The starting design was a 69-residue helical minibinder that lay against its target, a thioredoxin family protein from Anaerofustis, with helices 1 and 3 forming the interface. Every structure here was predicted and every outcome inferred from those predictions; nothing was measured.

Target sequence: MKEDLNIIILTTNWCPHCRKMERVLDNLGVKYKNYDIYKNSEITNKYPLLKLPTTYFLKGEEVVFLIKGTKEEKEVKSLIDKYFV

Starting binder sequence: NQEEEEEEEQERLLSEMFDALDEALRRGNVREVAAAELEREARFAERVSPRTARRMRALIYIILRNFLN

Here is the predicted structure of the unmutated complex.
Amino acid sequence: MKEDLNIIILTTNWCPHCRKMERVLDNLGVKYKNYDIYKNSEITNKYPLLKLPTTYFLKGEEVVFLIKGTKEEKEVKSLIDKYFV
Amino acid sequence: NQEEEEEEEQERLLSEMFDALDEALRRGNVREVAAAELEREARFAERVSPRTARRMRALIYIILRNFLN
Repeated sequence: MKEDLNIIILTTNWCPHCRKMERVLDNLGVKYKNYDIYKNSEITNKYPLLKLPTTYFLKGEEVVFLIKGTKEEKEVKSLIDKYFV
Repeated sequence: NQEEEEEEEQERLLSEMFDALDEALRRGNVREVAAAELEREARFAERVSPRTARRMRALIYIILRNFLN
């Protein structure tokens, strides 16, 4: 696991793509924080909702990259490896 | 089932909205596109349960404020 990697996923409780992306992150063994945007709408001031889901990959508080919607497990791992060497 | 159909329709509406707003940001006409997307949501609300309509309207407000501020 990359040491400085922080992951935030913006979701709703009814979104099937959100559940799919969470499964991808779970399978990769990375820790992430789920923010239901109805319960935490203020989070979108700092991390805008750009699709359901939107997943932000952070170094500290800096957004390094994001994923809109879903991506397959190996694609997500490739992106993490690319940006979090 | 009917709830599953409504969820699929919600996803389609949102996908189209996100695409339209993404292009609008590049072209600089976000306010006009946002108004059109609110109208699209209003027509969607006529086709679904009141619970689904309220849920979608709240979400669309959250989305649009990010593009209008």

On binder helix 1, Q10 and L14 packed against target W14, E11 against target P16, and F18 against target loop residues L49, L50 and K51, while D22 formed a salt bridge with target K68. On helix 3, R55, A58 and L59 together covered target W14, I37 and Y38. Further along, binder I62, I63, R65 and N66 met the target between I37 and L49. This design served as the current lead until a mutant outscored it, and all mutations were made in the binder.

The mutant E11->L, on helix 1, scored below the current lead. The glutamate had rested against target P16, and with leucine the binder could not be placed reliably. A hydrophobic side chain might seem a good partner for proline, so that contact did not explain the loss.

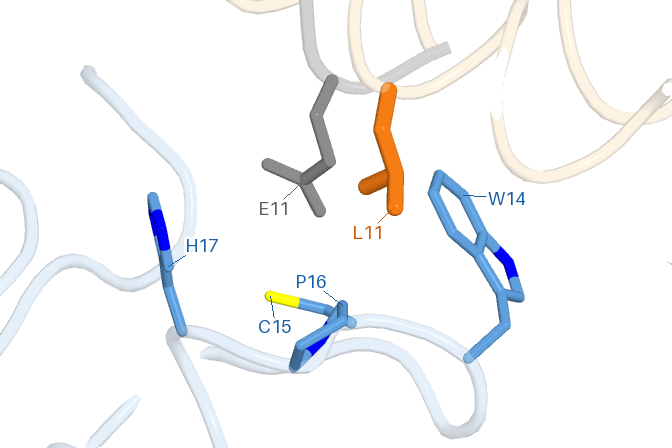
Binder mutation E11->L near target W14, C15, P16 and H17, with the old side chain in gray, the new one in orange and target residues in blue. Throughout, dashed lines are the polar contacts of just the one model drawn; the description keeps to bonds found in a majority of the models.

Combining E11->Y, R55->T, M56->Y and L59->M was predicted to destabilize the complex greatly. Besides altering the contact with target P16, these mutations replaced R55 and L59, which both engaged target W14 and Y38, and M56, which only grazed Y38. No dependable binding mode emerged, and no single mutation could be blamed.

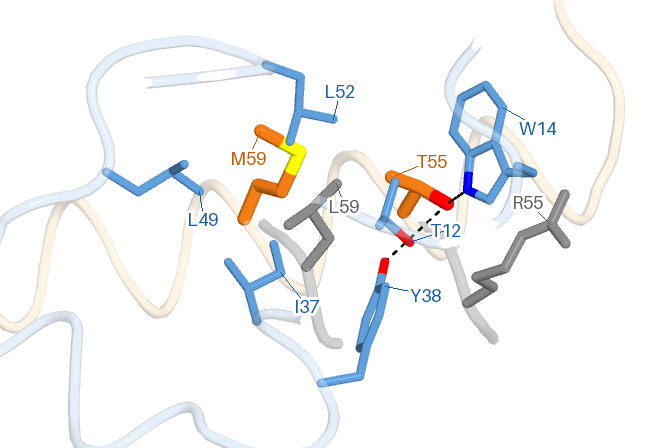
Binder mutations L59->M and R55->T near target W14, I37 and Y38.

On its own, L59->A scored far below the current lead. The helix 3 leucine had spanned target W14, I37 and Y38, and the mutant had no well-defined position on the target. Shortening the side chain to a methyl group probably removed hydrophobic packing that this version of the interface depended on.

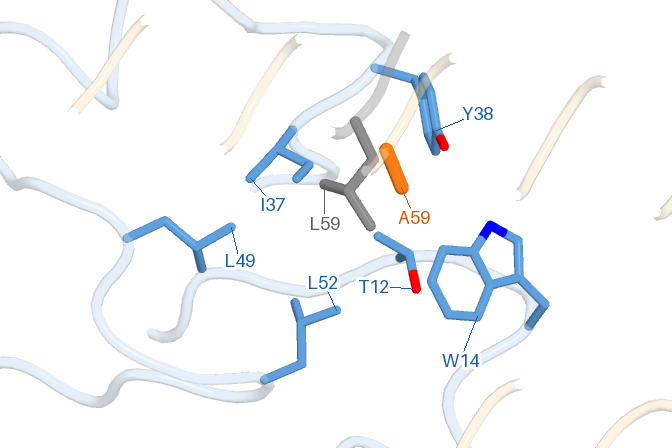
Binder mutation L59->A beside target W14, I37 and Y38.

A mutant carrying E11->R, L59->V, I63->S and R65->F was predicted to bind much more weakly. In addition to the contacts at binder positions 11 and 59, it put at risk the packing of I63 on target L49 and the hydrogen bonds from R65 to target T44 and the S41 backbone. Serine offers little nonpolar surface and a phenyl ring cannot donate those bonds, but the docking was uncertain and the effects were inseparable.

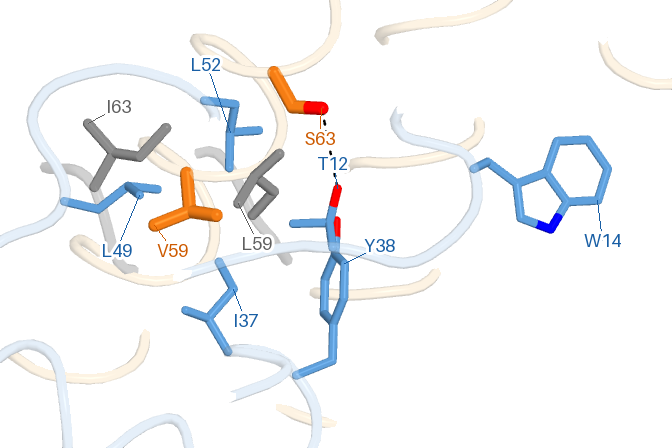
Binder mutations L59->V and I63->S with target W14, I37, Y38 and L49.

The helix 1 mutation F18->L scored below the current lead. The aromatic ring had lain across target L49, L50 and K51. The smaller leucine may have covered that loop less well in this background, although the modelled complex was too uncertain to show it.

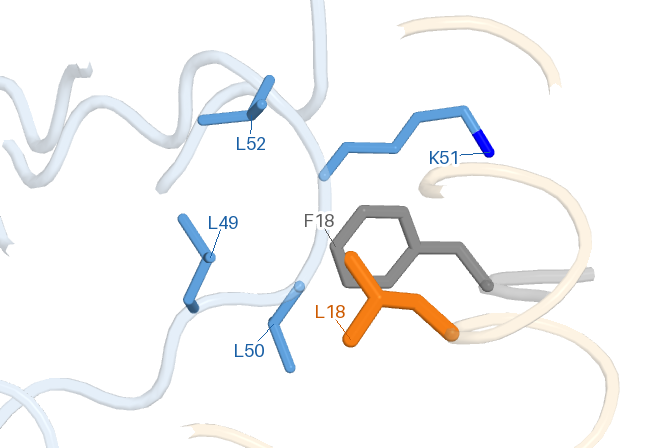
Binder mutation F18->L next to target L49, L50, K51 and L52.

Together, E7->H, Q10->M, F18->L and L59->A were predicted to stabilize the complex, and this mutant became the current lead. Binder E7 had made no consistent contact, whereas H7 packed on target W14, and M10 kept the contact that Q10 had made with the same ring. Binder L18 still covered target L49, L50 and K51, while A59 touched only target Y38. Elsewhere, binder E11 gained packing and hydrogen bonding with target H17, binder S15 gained a hydrogen bond to target K51, and binder D22 lost its salt bridge.

Two mutations that had been unfavorable alone were thus carried forward. Histidine and methionine both suit the flat face of a tryptophan, so improved packing around target W14 may have compensated, but neither was tested separately.

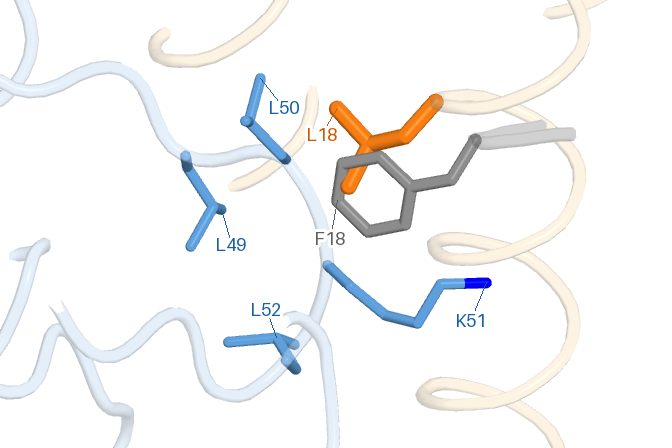
Binder mutation F18->L against target L49, L50, K51 and L52.

The combination of L14->E, S15->H, A58->V and I63->V scored far below the current lead. Binder L14, A58 and I63 had packed on target W14, Y38 and L49, respectively, and S15 had hydrogen-bonded to target K51. Placing a charge in the nonpolar packing around the tryptophan was one plausible cost, though the mutant gave no trustworthy arrangement in which to check this.

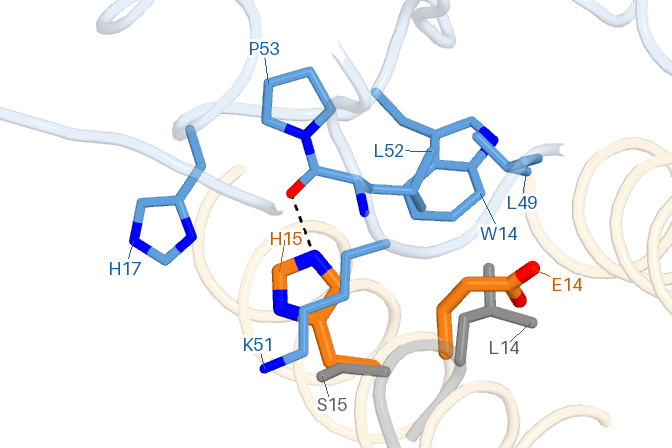
Binder mutations S15->H and L14->E near target W14, H17, K51 and L52.

With E11->M, R55->S, A58->F and A59->Y, predicted binding was much weaker. Methionine could not reproduce the hydrogen bonds from binder E11 to the side chain and backbone of target H17. The other three positions all adjoined target Y38, where two aromatic rings in place of alanines may have caused crowding. The binder found no clear seat, leaving both explanations open.

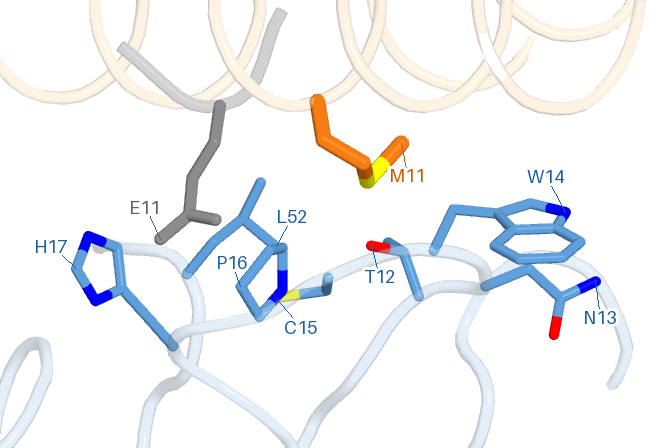
Binder mutation E11->M among target W14, C15, P16 and H17.

The single mutation E11->I was predicted to destabilize the complex severely. It replaced the hydrogen-bonding partner of target H17 with a branched hydrocarbon, and the binder's placement became unreliable. Taken with the earlier leucine mutant, this suggested that a purely nonpolar side chain was a poor match for this site.

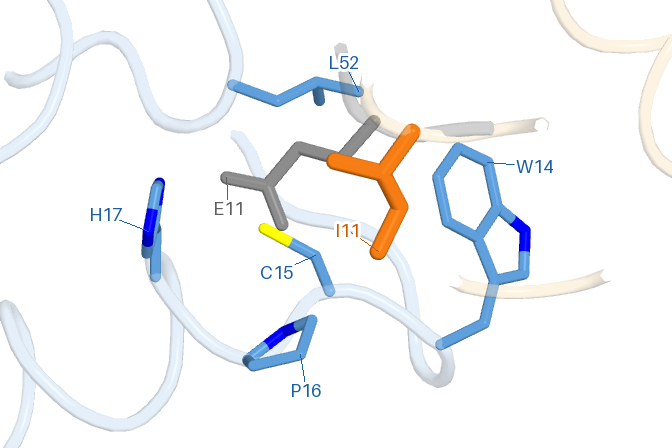
Binder mutation E11->I facing target W14, P16 and H17.

The double mutant D19->L and R65->L scored far below the current lead. On helix 1, D19 had formed a salt bridge with target K51, and on helix 3, R65 had hydrogen-bonded to target S41 and T44. Leucine side chains can supply neither interaction, which may be why no convincing complex was obtained, but the share of each mutation was unknown.

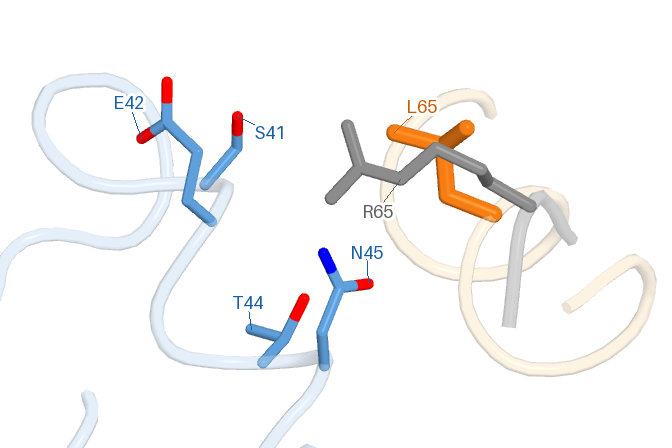
Binder mutation R65->L, with the mutant overlaid on the earlier design's pose, near target S41, E42, T44 and N45.

For A59->K, the prediction was much weaker binding. The alanine had sat against target Y38, and the lysine mutant could not be docked with confidence. Since both leucine and alanine had served here in different backgrounds, the likely difficulty was fitting a long, charged side chain into a largely nonpolar patch.

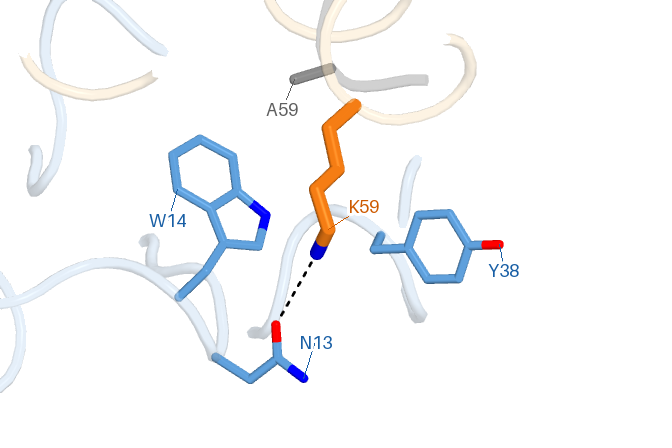
Binder mutation A59->K beside target N13, W14 and Y38.

A mutant with E11->D, L18->A, R55->K and R65->N scored far below the current lead. The original residues had reached target H17, the L49 to K51 loop, W14 and Y38, and S41 and T44, respectively. Every replacement was shorter, so lost reach may have mattered even where charge was preserved. With the binding mode unresolved, the cause could not be narrowed further.

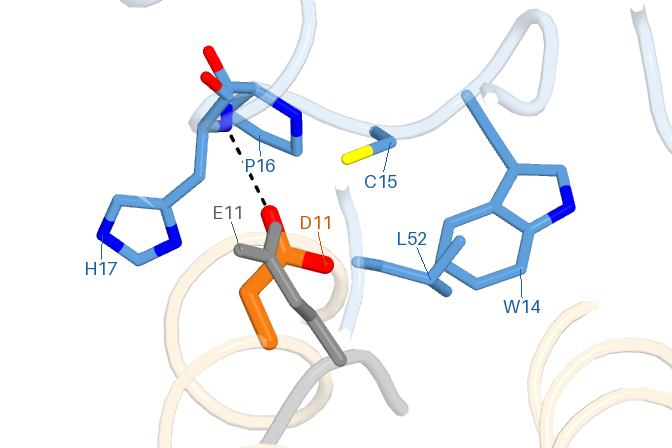
Binder mutation E11->D near target W14, P16, H17 and L52.

The helix 1 mutant S15->N was predicted to bind much more tightly and became the current lead. Serine had hydrogen-bonded to target K51, whereas asparagine packed against K51 and L52 and hydrogen-bonded to the L52 backbone. Binder E11 also gained packing on target W14 and C15, as did binder L14 on target L52. The longer amide side chain apparently reached a main-chain group that serine had not. Because backbone is generally less mobile than a lysine side chain, this bond may have seated the helix more firmly.

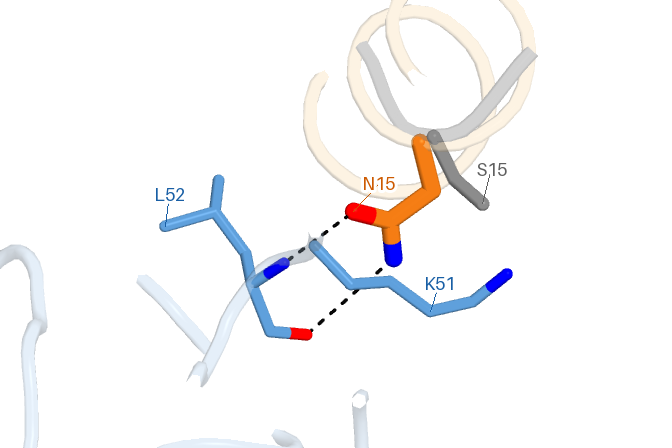
Binder mutation S15->N alongside target K51 and L52.

The pair E11->N and N66->Q scored above the current lead, and both were carried forward. Binder N11 kept the hydrogen bonds to target H17 and the packing on W14, P16 and H17, gave up contact with C15, and added a hydrogen bond to the target L52 backbone. An amide both donates and accepts hydrogen bonds, which probably helped it bridge the two target segments. On helix 3, N66 had bonded to target T44, while the longer Q66 packed on target P48 and L49 and bonded to the L49 backbone.

In addition, binder H7 gained contact with target P16, and binder E8 a hydrogen bond to target H17. Binder L14 and N15 lost their packing on target L52, as did binder I63 on target L49. The net gain could not be assigned to either mutation alone.

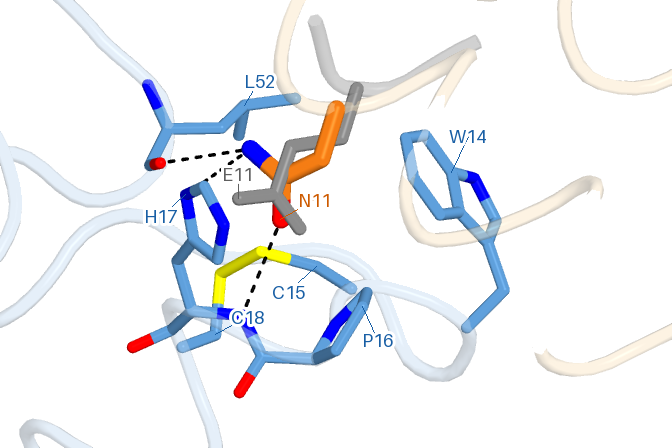
Binder mutation E11->N among target W14, P16, H17 and L52.

The helix 2 mutation A42->E scored about level with the current lead and was not kept. Neither alanine nor glutamate made persistent contact with the target, as expected for a position outside the interface.

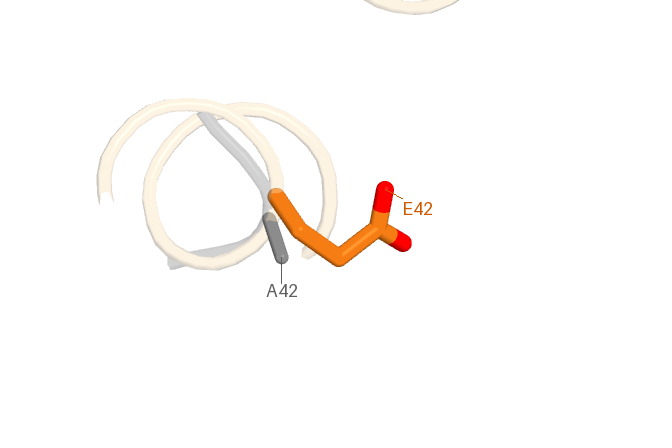
Binder mutation A42->E, with no target residue near enough to be drawn.

The charge reversal R55->E left predicted binding essentially unchanged and was not retained. Like arginine, glutamate packed on target W14 and made a backbone hydrogen bond to target Y38, although binder H7 lost its contact with target P16. This helix 3 position seemed to contribute through its main chain and the nonpolar stem of its side chain, with little role for charge.

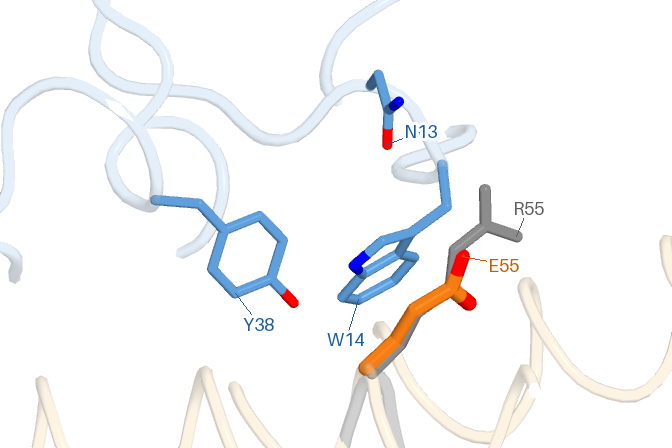
Binder mutation R55->E next to target N13, W14 and Y38.

The best design overall carried E7->H, Q10->M, E11->N, S15->N, F18->L, L59->A and N66->Q. It scored far above the starting design, and its interface was predicted with confidence.

Final binder sequence: NQEEEEHEEMNRLLNEMLDALDEALRRGNVREVAAAELEREARFAERVSPRTARRMRAAIYIILRQFLN

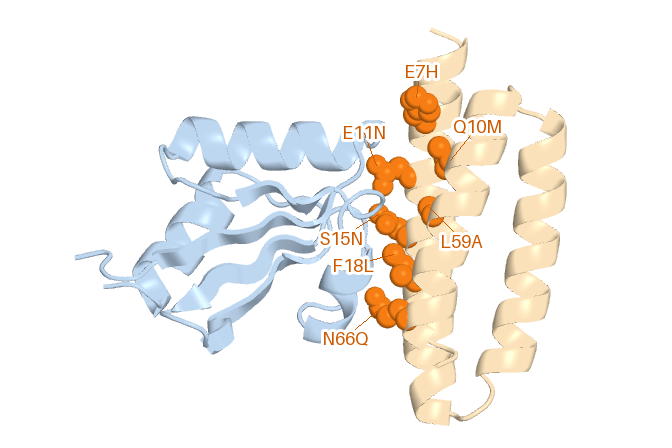
The whole final complex, with the target in pale blue, the binder in pale orange and side chains that differ from the start as orange spheres.

Overall, the predictions favored a binder that surrounded target W14 with rings and nonpolar groups, here H7, M10, L14 and the stem of residue 55. Binder L18 covered the target L49 to K51 loop, while the small A58 and A59, with the larger I62, covered target Y38. The predictions also favored amides able to reach the target backbone. The clearest case was binder N15 at target L52, supported jointly by N11 at target H17 and L52 and Q66 at target L49. Complementary charges completed the final model, with binder D19 paired to target K51 and K68, and binder R65 to target E42.

The predictions disfavored leucine or isoleucine at binder position 11, lysine at 59, and the joint replacement of D19 and R65 with leucine. A charge at binder position 14 and aromatic rings at 58 and 59 were also suspect, though tested only alongside other mutations. Smaller side chains at 18 and 59 were disfavored singly, and were favored only together with H7 and M10.